Designing a nanobody against an S100 protein

A surface that mixes nonpolar, polar and charged groups poses a chemical problem: a binder must cover the greasy parts while giving partners to the polar groups it takes out of water. The target here is protein S100 from Bilateria, possibly a single domain of it, and the site spans helices and loops. The binder is a 122-residue nanobody.

Target sequence: MVRVGQGSWYQLKHASAQTVMEAAICTIVTQFKTHAGKDGSSSTLSKDEFQNLVTAQLPNYVKNASDPGAIEQLMGSLDENNDGELNFSEFWQLMGKLASKQGGFGQ

Starting nanobody: QVQLVESGGGLVQAGASLRLSCAASGSIDNDDIEVMGWYRQAPGKQRELVAAIRNDDGTPNYADSVKGRFTISRDRAKNMVYLQMNSLKPEDTAVYYCNFLEFGPHYVELSWGQGTQVTVSS

Predicted complex (target, then binder):
Amino acid sequence: MVRVGQGSWYQLKHASAQTVMEAAICTIVTQFKTHAGKDGSSSTLSKDEFQNLVTAQLPNYVKNASDPGAIEQLMGSLDENNDGELNFSEFWQLMGKLASKQGGFGQ
Amino acid sequence: QVQLVESGGGLVQAGASLRLSCAASGSIDNDDIEVMGWYRQAPGKQRELVAAIRNDDGTPNYADSVKGRFTISRDRAKNMVYLQMNSLKPEDTAVYYCNFLEFGPHYVELSWGQGTQVTVSS
Repeated sequence: MVRVGQGSWYQLKHASAQTVMEAAICTIVTQFKTHAGKDGSSSTLSKDEFQNLVTAQLPNYVKNASDPGAIEQLMGSLDENNDGELNFSEFWQLMGKLASKQGGFGQ
Repeated sequence: QVQLVESGGGLVQAGASLRLSCAASGSIDNDDIEVMGWYRQAPGKQRELVAAIRNDDGTPNYADSVKGRFTISRDRAKNMVYLQMNSLKPEDTAVYYCNFLEFGPHYVELSWGQGTQVTVSS
């Protein structure tokens, strides 16, 4: 099936059988894994890794991403266990909040 | 554009109290406010978190250096955040800034106030 290459493995595997929605999910997972893996711990994002991900991939959604205070407050709103790191579930909450606001589904 | 304005700073003696207030000027949807907070910056130091409060349920979070002395609260109807500072120490001397983290329809944005000076003399 798919040879190992971090982002490439995920794209190739999912692209061979994917719908548009499956590809979108695969892309988000790949970005999380790419940024979380830089410190040898691939299951969580540090503050710096999260800042890099947001700056690279969400620059039009997250304003002031270069401001450490903005990243700190944003992480604090997502970090349910207050350990200063984001697991994938916490990061996915950001995606859900953005989608909900963009779609006008909030209260 | 939303502007945040702090008030309540001043010069006080050690052991005194002050209450800071932060008001939003301009149009802001309370449902878009996720977190409100206070940061401070002393001369020659980096800006540091003092306290933050979640807008939905009012859950506070405090820096260790202020726990038990400072209390953050908010008024949802007025989009106001407050910082009650008791038992002030000279090391609390700083410019205090409020901020609001807003999740809007197409953006996430942290807005900062201009700051209010707090000076605690020994």

All structures and outcomes here are computed predictions, and experiments might tell a different story. Numbering is sequential along each chain and follows no antibody scheme. Each design is compared with the reference, the best design so far. The first reference is the starting nanobody, which has no reliable placement on the target.

Problem 1. T59R replaces Thr59 in the binder's CDR2, whose contacts cannot be assigned in the starting design. What does arginine do here?

Solution. The design ranks better and becomes the reference. The nanobody now has a defined placement, although Arg59 only grazes target Glu80. Attraction to this acidic loop is plausible, but so light a contact does not fully explain the gain.

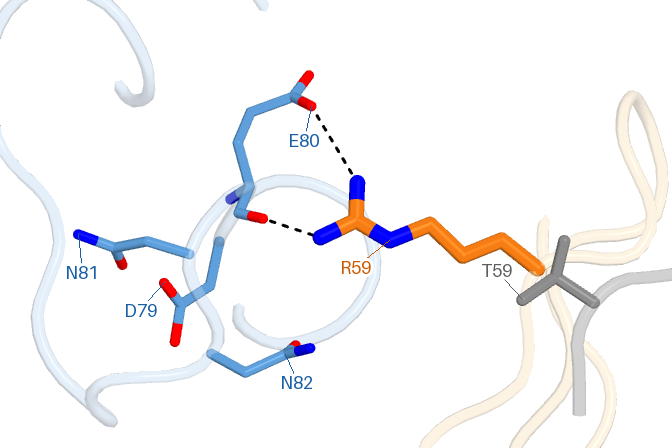
T59R near target Asp79, Glu80, Asn81 and Asn82, with the old side chain gray, the new one orange and target residues blue. The close-ups each come from a single predicted structure, whose polar contacts are dashed; some don't hold up in repeat predictions, and the text doesn't count them.

Problem 2. Leu110, in the binder's CDR3, rests against target Gly69, Ala70 and Gln73. How does L110W fare?

Solution. It ranks far worse, and leucine stays. No dependable complex is predicted, perhaps because the large indole ring does not fit with the surrounding binder residues as they stand.

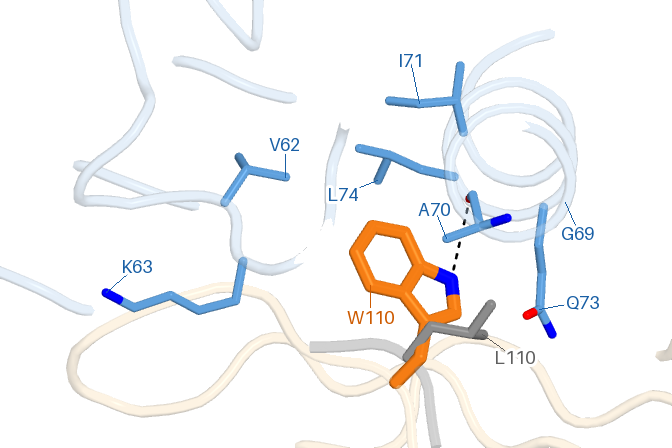
L110W beside target Val62, Gly69, Ala70, Gln73 and Leu74.

Problem 3. Binder Gly104, also in CDR3, makes marginal contact with target Lys101. What follows from G104Q?

Solution. The ranking is about level, so glycine is retained. Gln104 also just brushes Lys101, and its amide apparently finds no useful partner.

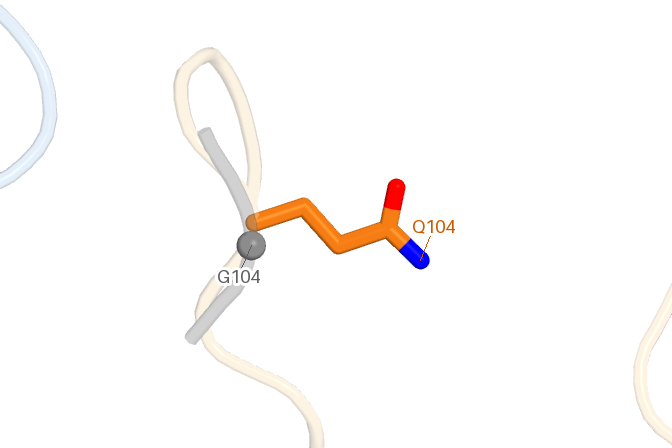
G104Q, with no target residue close enough to be drawn.

Problem 4. Binder Phe103 in CDR3 lies against target Leu74, Leu94, Lys97 and Lys101. How does F103W compare?

Solution. This design ranks better and is carried forward. Trp103 contacts target Lys97, Leu98 and Lys101. Binder Glu34 and Arg54 also gain contact with target Ser77, and Arg54 hydrogen-bonds to its backbone. The benefit may come partly from a resettling of the neighboring loops.

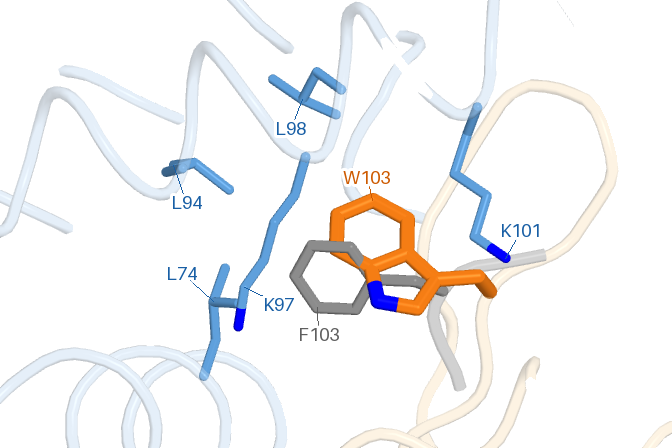
F103W among target Leu74, Leu94, Lys97, Leu98 and Lys101.

Problem 5. With Trp103 in the binder, Leu110 still touches target Gly69, Ala70 and Gln73. What does L110W do in this background?

Solution. Again it ranks far worse and is dropped. The nanobody has no convincing placement, so the change at 103 evidently does not relieve the difficulty.

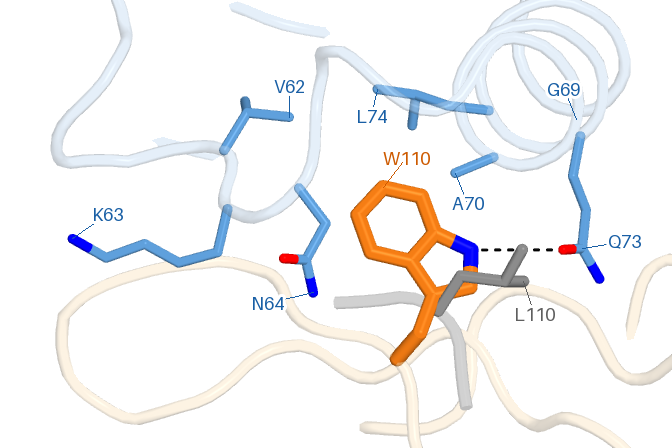
L110W near target Val62, Asn64, Gly69, Ala70 and Gln73.

Problem 6. Asp29 in the binder's CDR1 has no persistent contact with the target. What is the effect of removing its charge with D29N?

Solution. The design ranks about the same, and the reference stands. Asn29 has no lasting partner either, which suggests that this charge matters little.

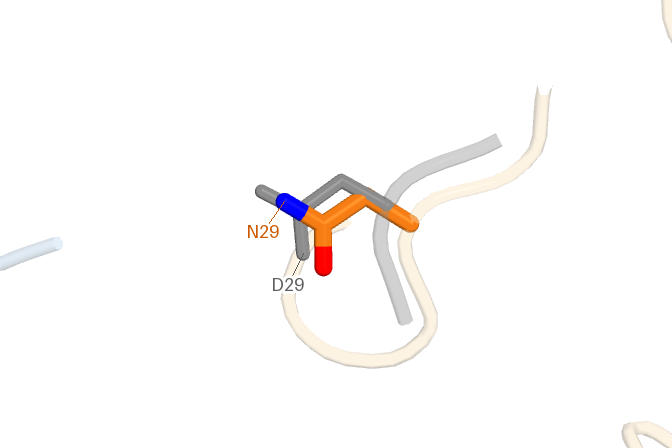
D29N, with no target residue within drawing distance.

Problem 7. Binder Asp32 in CDR1 forms a salt bridge with target Lys101. How does D32N rank?

Solution. It roughly ties, and aspartate stays. Asn32 hydrogen-bonds to the same lysine, so a neutral polar partner seems able to stand in for the charged one.

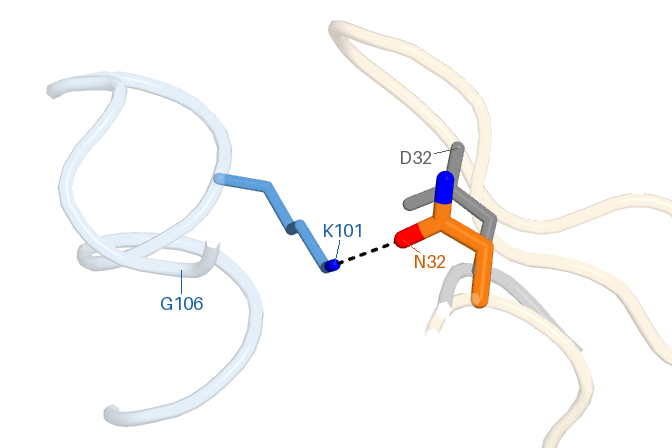
D32N beside target Lys101 and Gly106.

Problem 8. Binder Val35 in CDR1 touches target Gln73. In CDR3, Tyr107 lies on target Tyr61 and Lys63, and Leu110 on target Gly69, Ala70 and Gln73. What comes of V35S+Y107G+L110W?

Solution. The combination ranks better, and all three substitutions enter the reference. Ser35 and Trp110 both hydrogen-bond to target Gln73, and Trp110 nestles against target Val62, Asn64, Ala70 and Leu74. Gly107 only skims target Tyr61 and Leu98. Binder framework residue Tyr39 trades its contacts with target Glu72 for hydrogen bonds to the backbone of Gly69 and Ala70, while binder Arg59 stops leaning on target Glu80.

Tryptophan at 110 ranks far worse alone, so its companions matter. Removing the bulky tyrosine may let CDR3 rearrange around the indole, and serine may suit the glutamine better than valine does, but their shares cannot be separated.

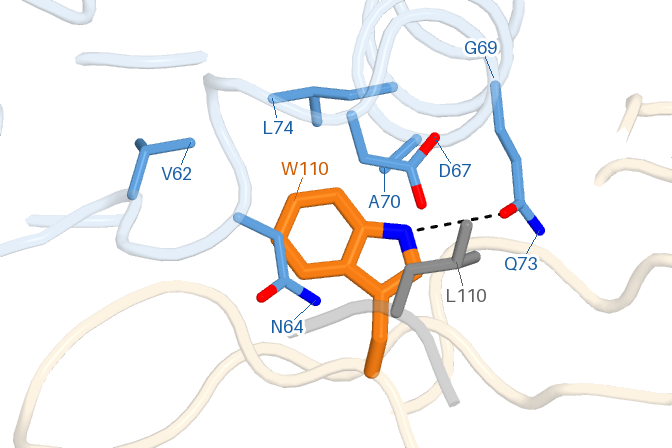
L110W with target Val62, Asn64, Ala70, Gln73 and Leu74.

Problem 9. In the binder's CDR3, Asn99 hydrogen-bonds to target Gln73, and Leu101 sits against target Gln73 and Leu74. How does N99K+L101M fare?

Solution. It ranks worse and is set aside. Lys99 forms a salt bridge with target Asp67 and a backbone hydrogen bond with Gln73, while Met101 keeps only Leu74. Binder Trp110 now presses against Gln73 but loses its hydrogen bond there. The bonds from binder Glu34 to target Ser77 and binder Tyr39 to target Ala70 also disappear. The new charge pair probably cannot repay the disturbed network.

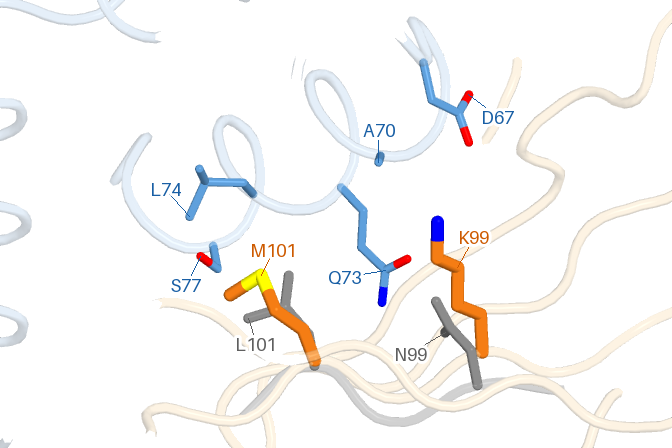
N99K+L101M near target Asp67, Ala70, Gln73, Leu74 and Ser77.

Problem 10. Binder Asp32 pairs with target Lys101, and binder Glu34 pairs with target Lys97 while hydrogen-bonding to Ser77. Ala52 in CDR2 lightly meets target Gln73. What does D32K+E34K+A52K do?

Solution. The design ranks far worse and is discarded, with no trustworthy complex predicted. Lysines facing the target's lysines likely turn attraction into repulsion, although crowding at 52 could also contribute.

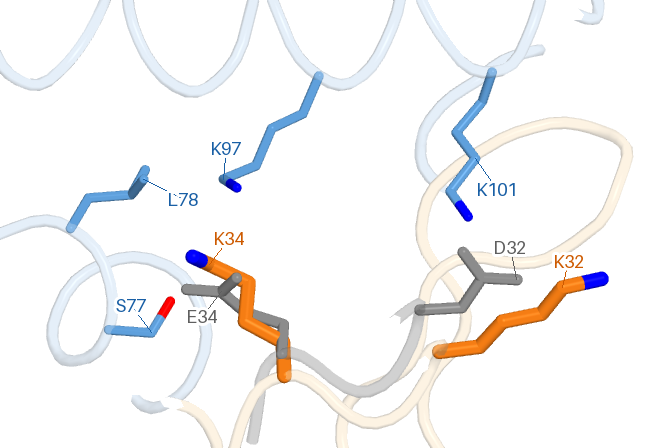
D32K+E34K beside target Ser77, Leu78, Lys97 and Lys101.

Problem 11. Binder Met36 in CDR1 scarcely reaches target Gln73. What happens with M36V?

Solution. The ranking hardly moves, and methionine remains. Val36 has the same faint contact, suggesting that neither side chain contributes much to the interface.

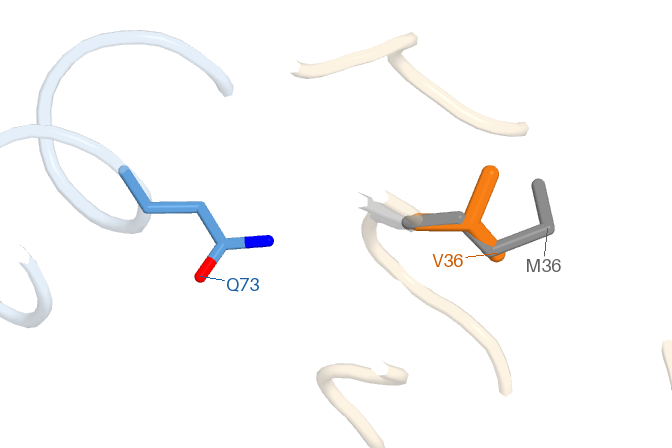
M36V next to target Gln73.

Problem 12. M36H+L101Q changes that same methionine and binder Leu101, which covers target Gln73 and Leu74. Where does this pair rank?

Solution. It ranks worse, and neither substitution is kept. His36 stays at the fringe of Gln73, and Gln101 retains only Leu74, although binder Val108 gains a backbone hydrogen bond with target Lys63. Both designs that replace Leu101 lose its contact with Gln73, which points to the leucine's shape as useful, but neither tests it alone.

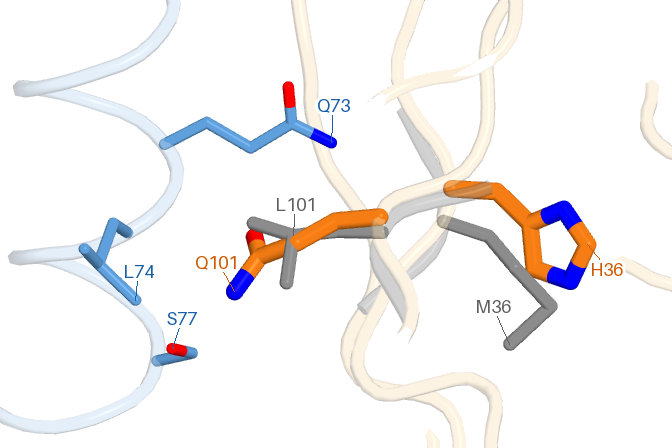
M36H+L101Q near target Gln73, Leu74 and Ser77.

Problem 13. Binder Ser35 hydrogen-bonds to target Gln73. Arg54 in CDR2 lies against target Ser77, bonds to its backbone and forms a salt bridge with target Glu80. How does S35Q+R54H compare?

Solution. It ranks far worse, leaving the reference unchanged. The nanobody can no longer be placed with confidence. Histidine lacks arginine's reach and dependable charge, and glutamine may be too long for serine's space; either or both could be responsible.

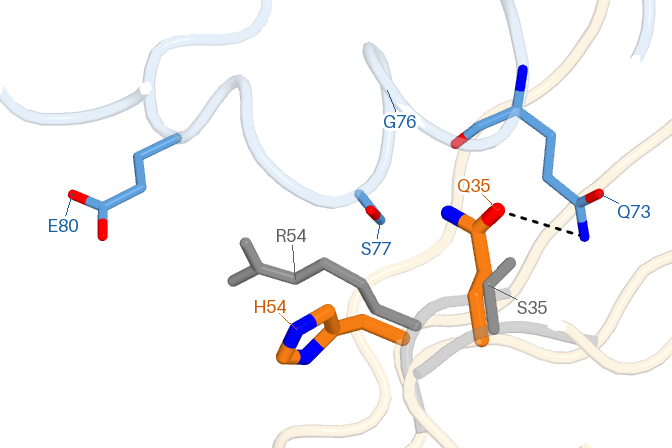
S35Q+R54H with target Gln73, Gly76, Ser77 and Glu80.

Problem 14. In the reference, binder Trp103 now contacts target Leu74, Leu94, Lys97, Leu98 and Lys101. What does W103L change?

Solution. The design ranks about even, so tryptophan stays. Leu103 reaches Lys97, Leu98 and Lys101. Binder Glu34 leaves target Ser77 and lies against Lys97, binder Val108 gains target Val62, and binder Tyr39 loses its packing against target Gln73. A smaller nonpolar side chain seems adequate, perhaps because these shifts offset one another.

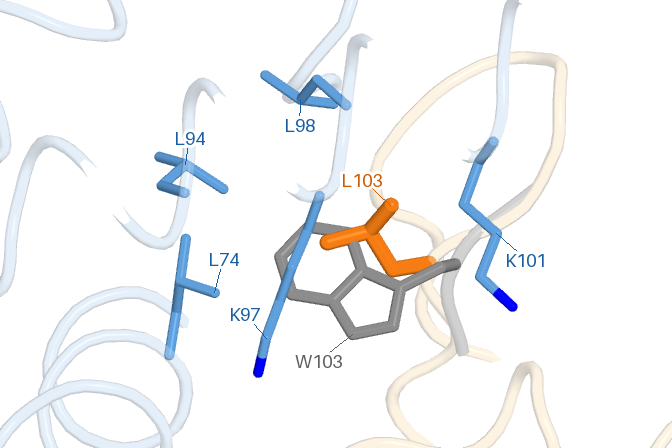
W103L among target Leu74, Leu94, Lys97, Leu98 and Lys101.

Problem 15. Binder Trp103 occupies that same patch, and Gly104 just grazes target Lys101. What is the result of W103F+G104L?

Solution. The pair ranks better and becomes the reference. Phe103 keeps all of tryptophan's partners, and Leu104 only brushes Lys101. Binder Glu34 gains packing against target Lys97 without giving up Ser77, and binder Val108 meets target Val62. Since tryptophan outranks phenylalanine in an earlier background, the preference may depend on context, or leucine may help by restricting the loop. Neither substitution can be credited alone.

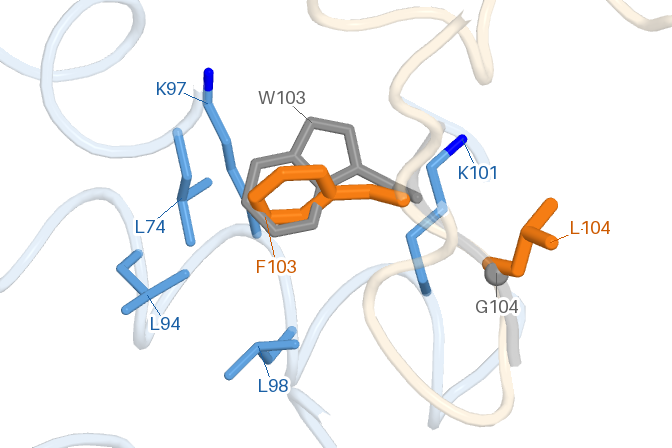
W103F+G104L beside target Leu74, Leu94, Lys97, Leu98 and Lys101.

Problem 16. Binder Phe103 touches target Lys97 and Lys101 as well as Leu74, Leu94 and Leu98. How does F103E fare?

Solution. It ranks far worse, and phenylalanine is retained. Glu103 touches the lysines without forming a salt bridge and loses the leucines, while binder Glu34 loses target Ser77. The patch appears to act as a nonpolar surface, built from leucines and the hydrocarbon stems of lysines, where a carboxylate is costly to bury.

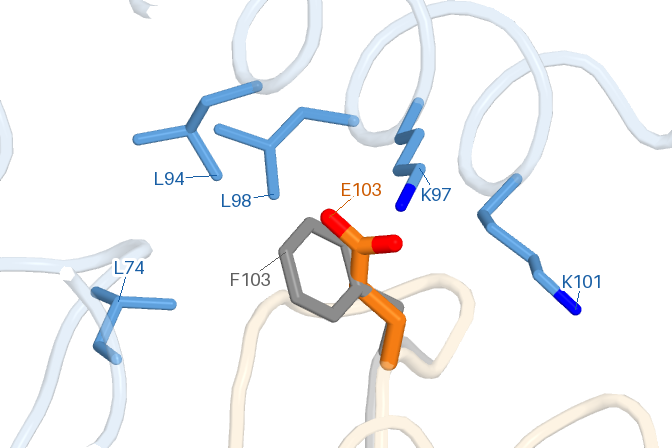
F103E among target Leu74, Leu94, Lys97, Leu98 and Lys101.

The best design overall is that of Problem 15. It carries V35S+T59R+G104L+Y107G+L110W, ranks far better than the start and has a confidently predicted interface.

Final nanobody: QVQLVESGGGLVQAGASLRLSCAASGSIDNDDIESMGWYRQAPGKQRELVAAIRNDDGRPNYADSVKGRFTISRDRAKNMVYLQMNSLKPEDTAVYYCNFLEFLPHGVEWSWGQGTQVTVSS

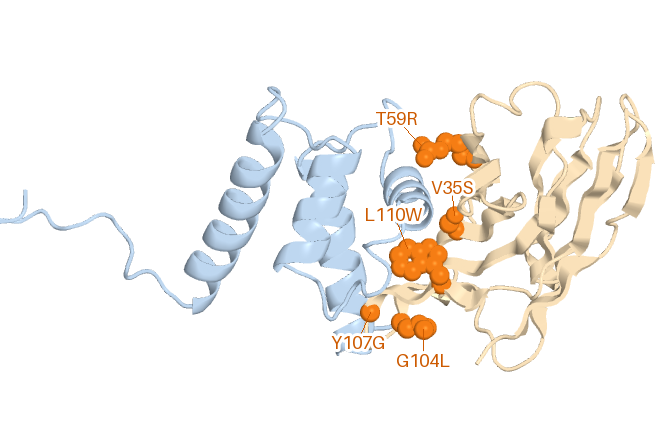
The final complex, with the target pale blue, the binder pale orange and side chains that differ from the start as orange spheres.

For this target, the predictions favor nonpolar anchors in CDR3. Binder position 103 needs a hydrophobic side chain for the patch around target Leu98, with phenylalanine, tryptophan and leucine all accommodated. Binder Leu101 covers target Leu74, and Trp110 spans from target Val62 to Leu74, though it is favored only in the company of Ser35 and Gly107.

Around these anchors, the predictions favor matched polar groups. Binder Ser35, Tyr39, Asn99 and Trp110 hydrogen-bond to target Gln73. Binder Asp32 and Glu34 meet target Lys101 and Lys97, with asparagine acceptable at 32. Binder Arg47 and Arg54 pair with target Asp67 and Glu80, while Arg59 bonds to the target backbone at Gly76, Asp79 and Glu80. The single substitutions at binder positions 29, 36 and 104 make little difference. The things to avoid, on these predictions, are an acid at 103, tryptophan at 110 on its own, and combinations that set lysines against the target's lysines, disturb the partners of Gln73 or remove binder Arg54.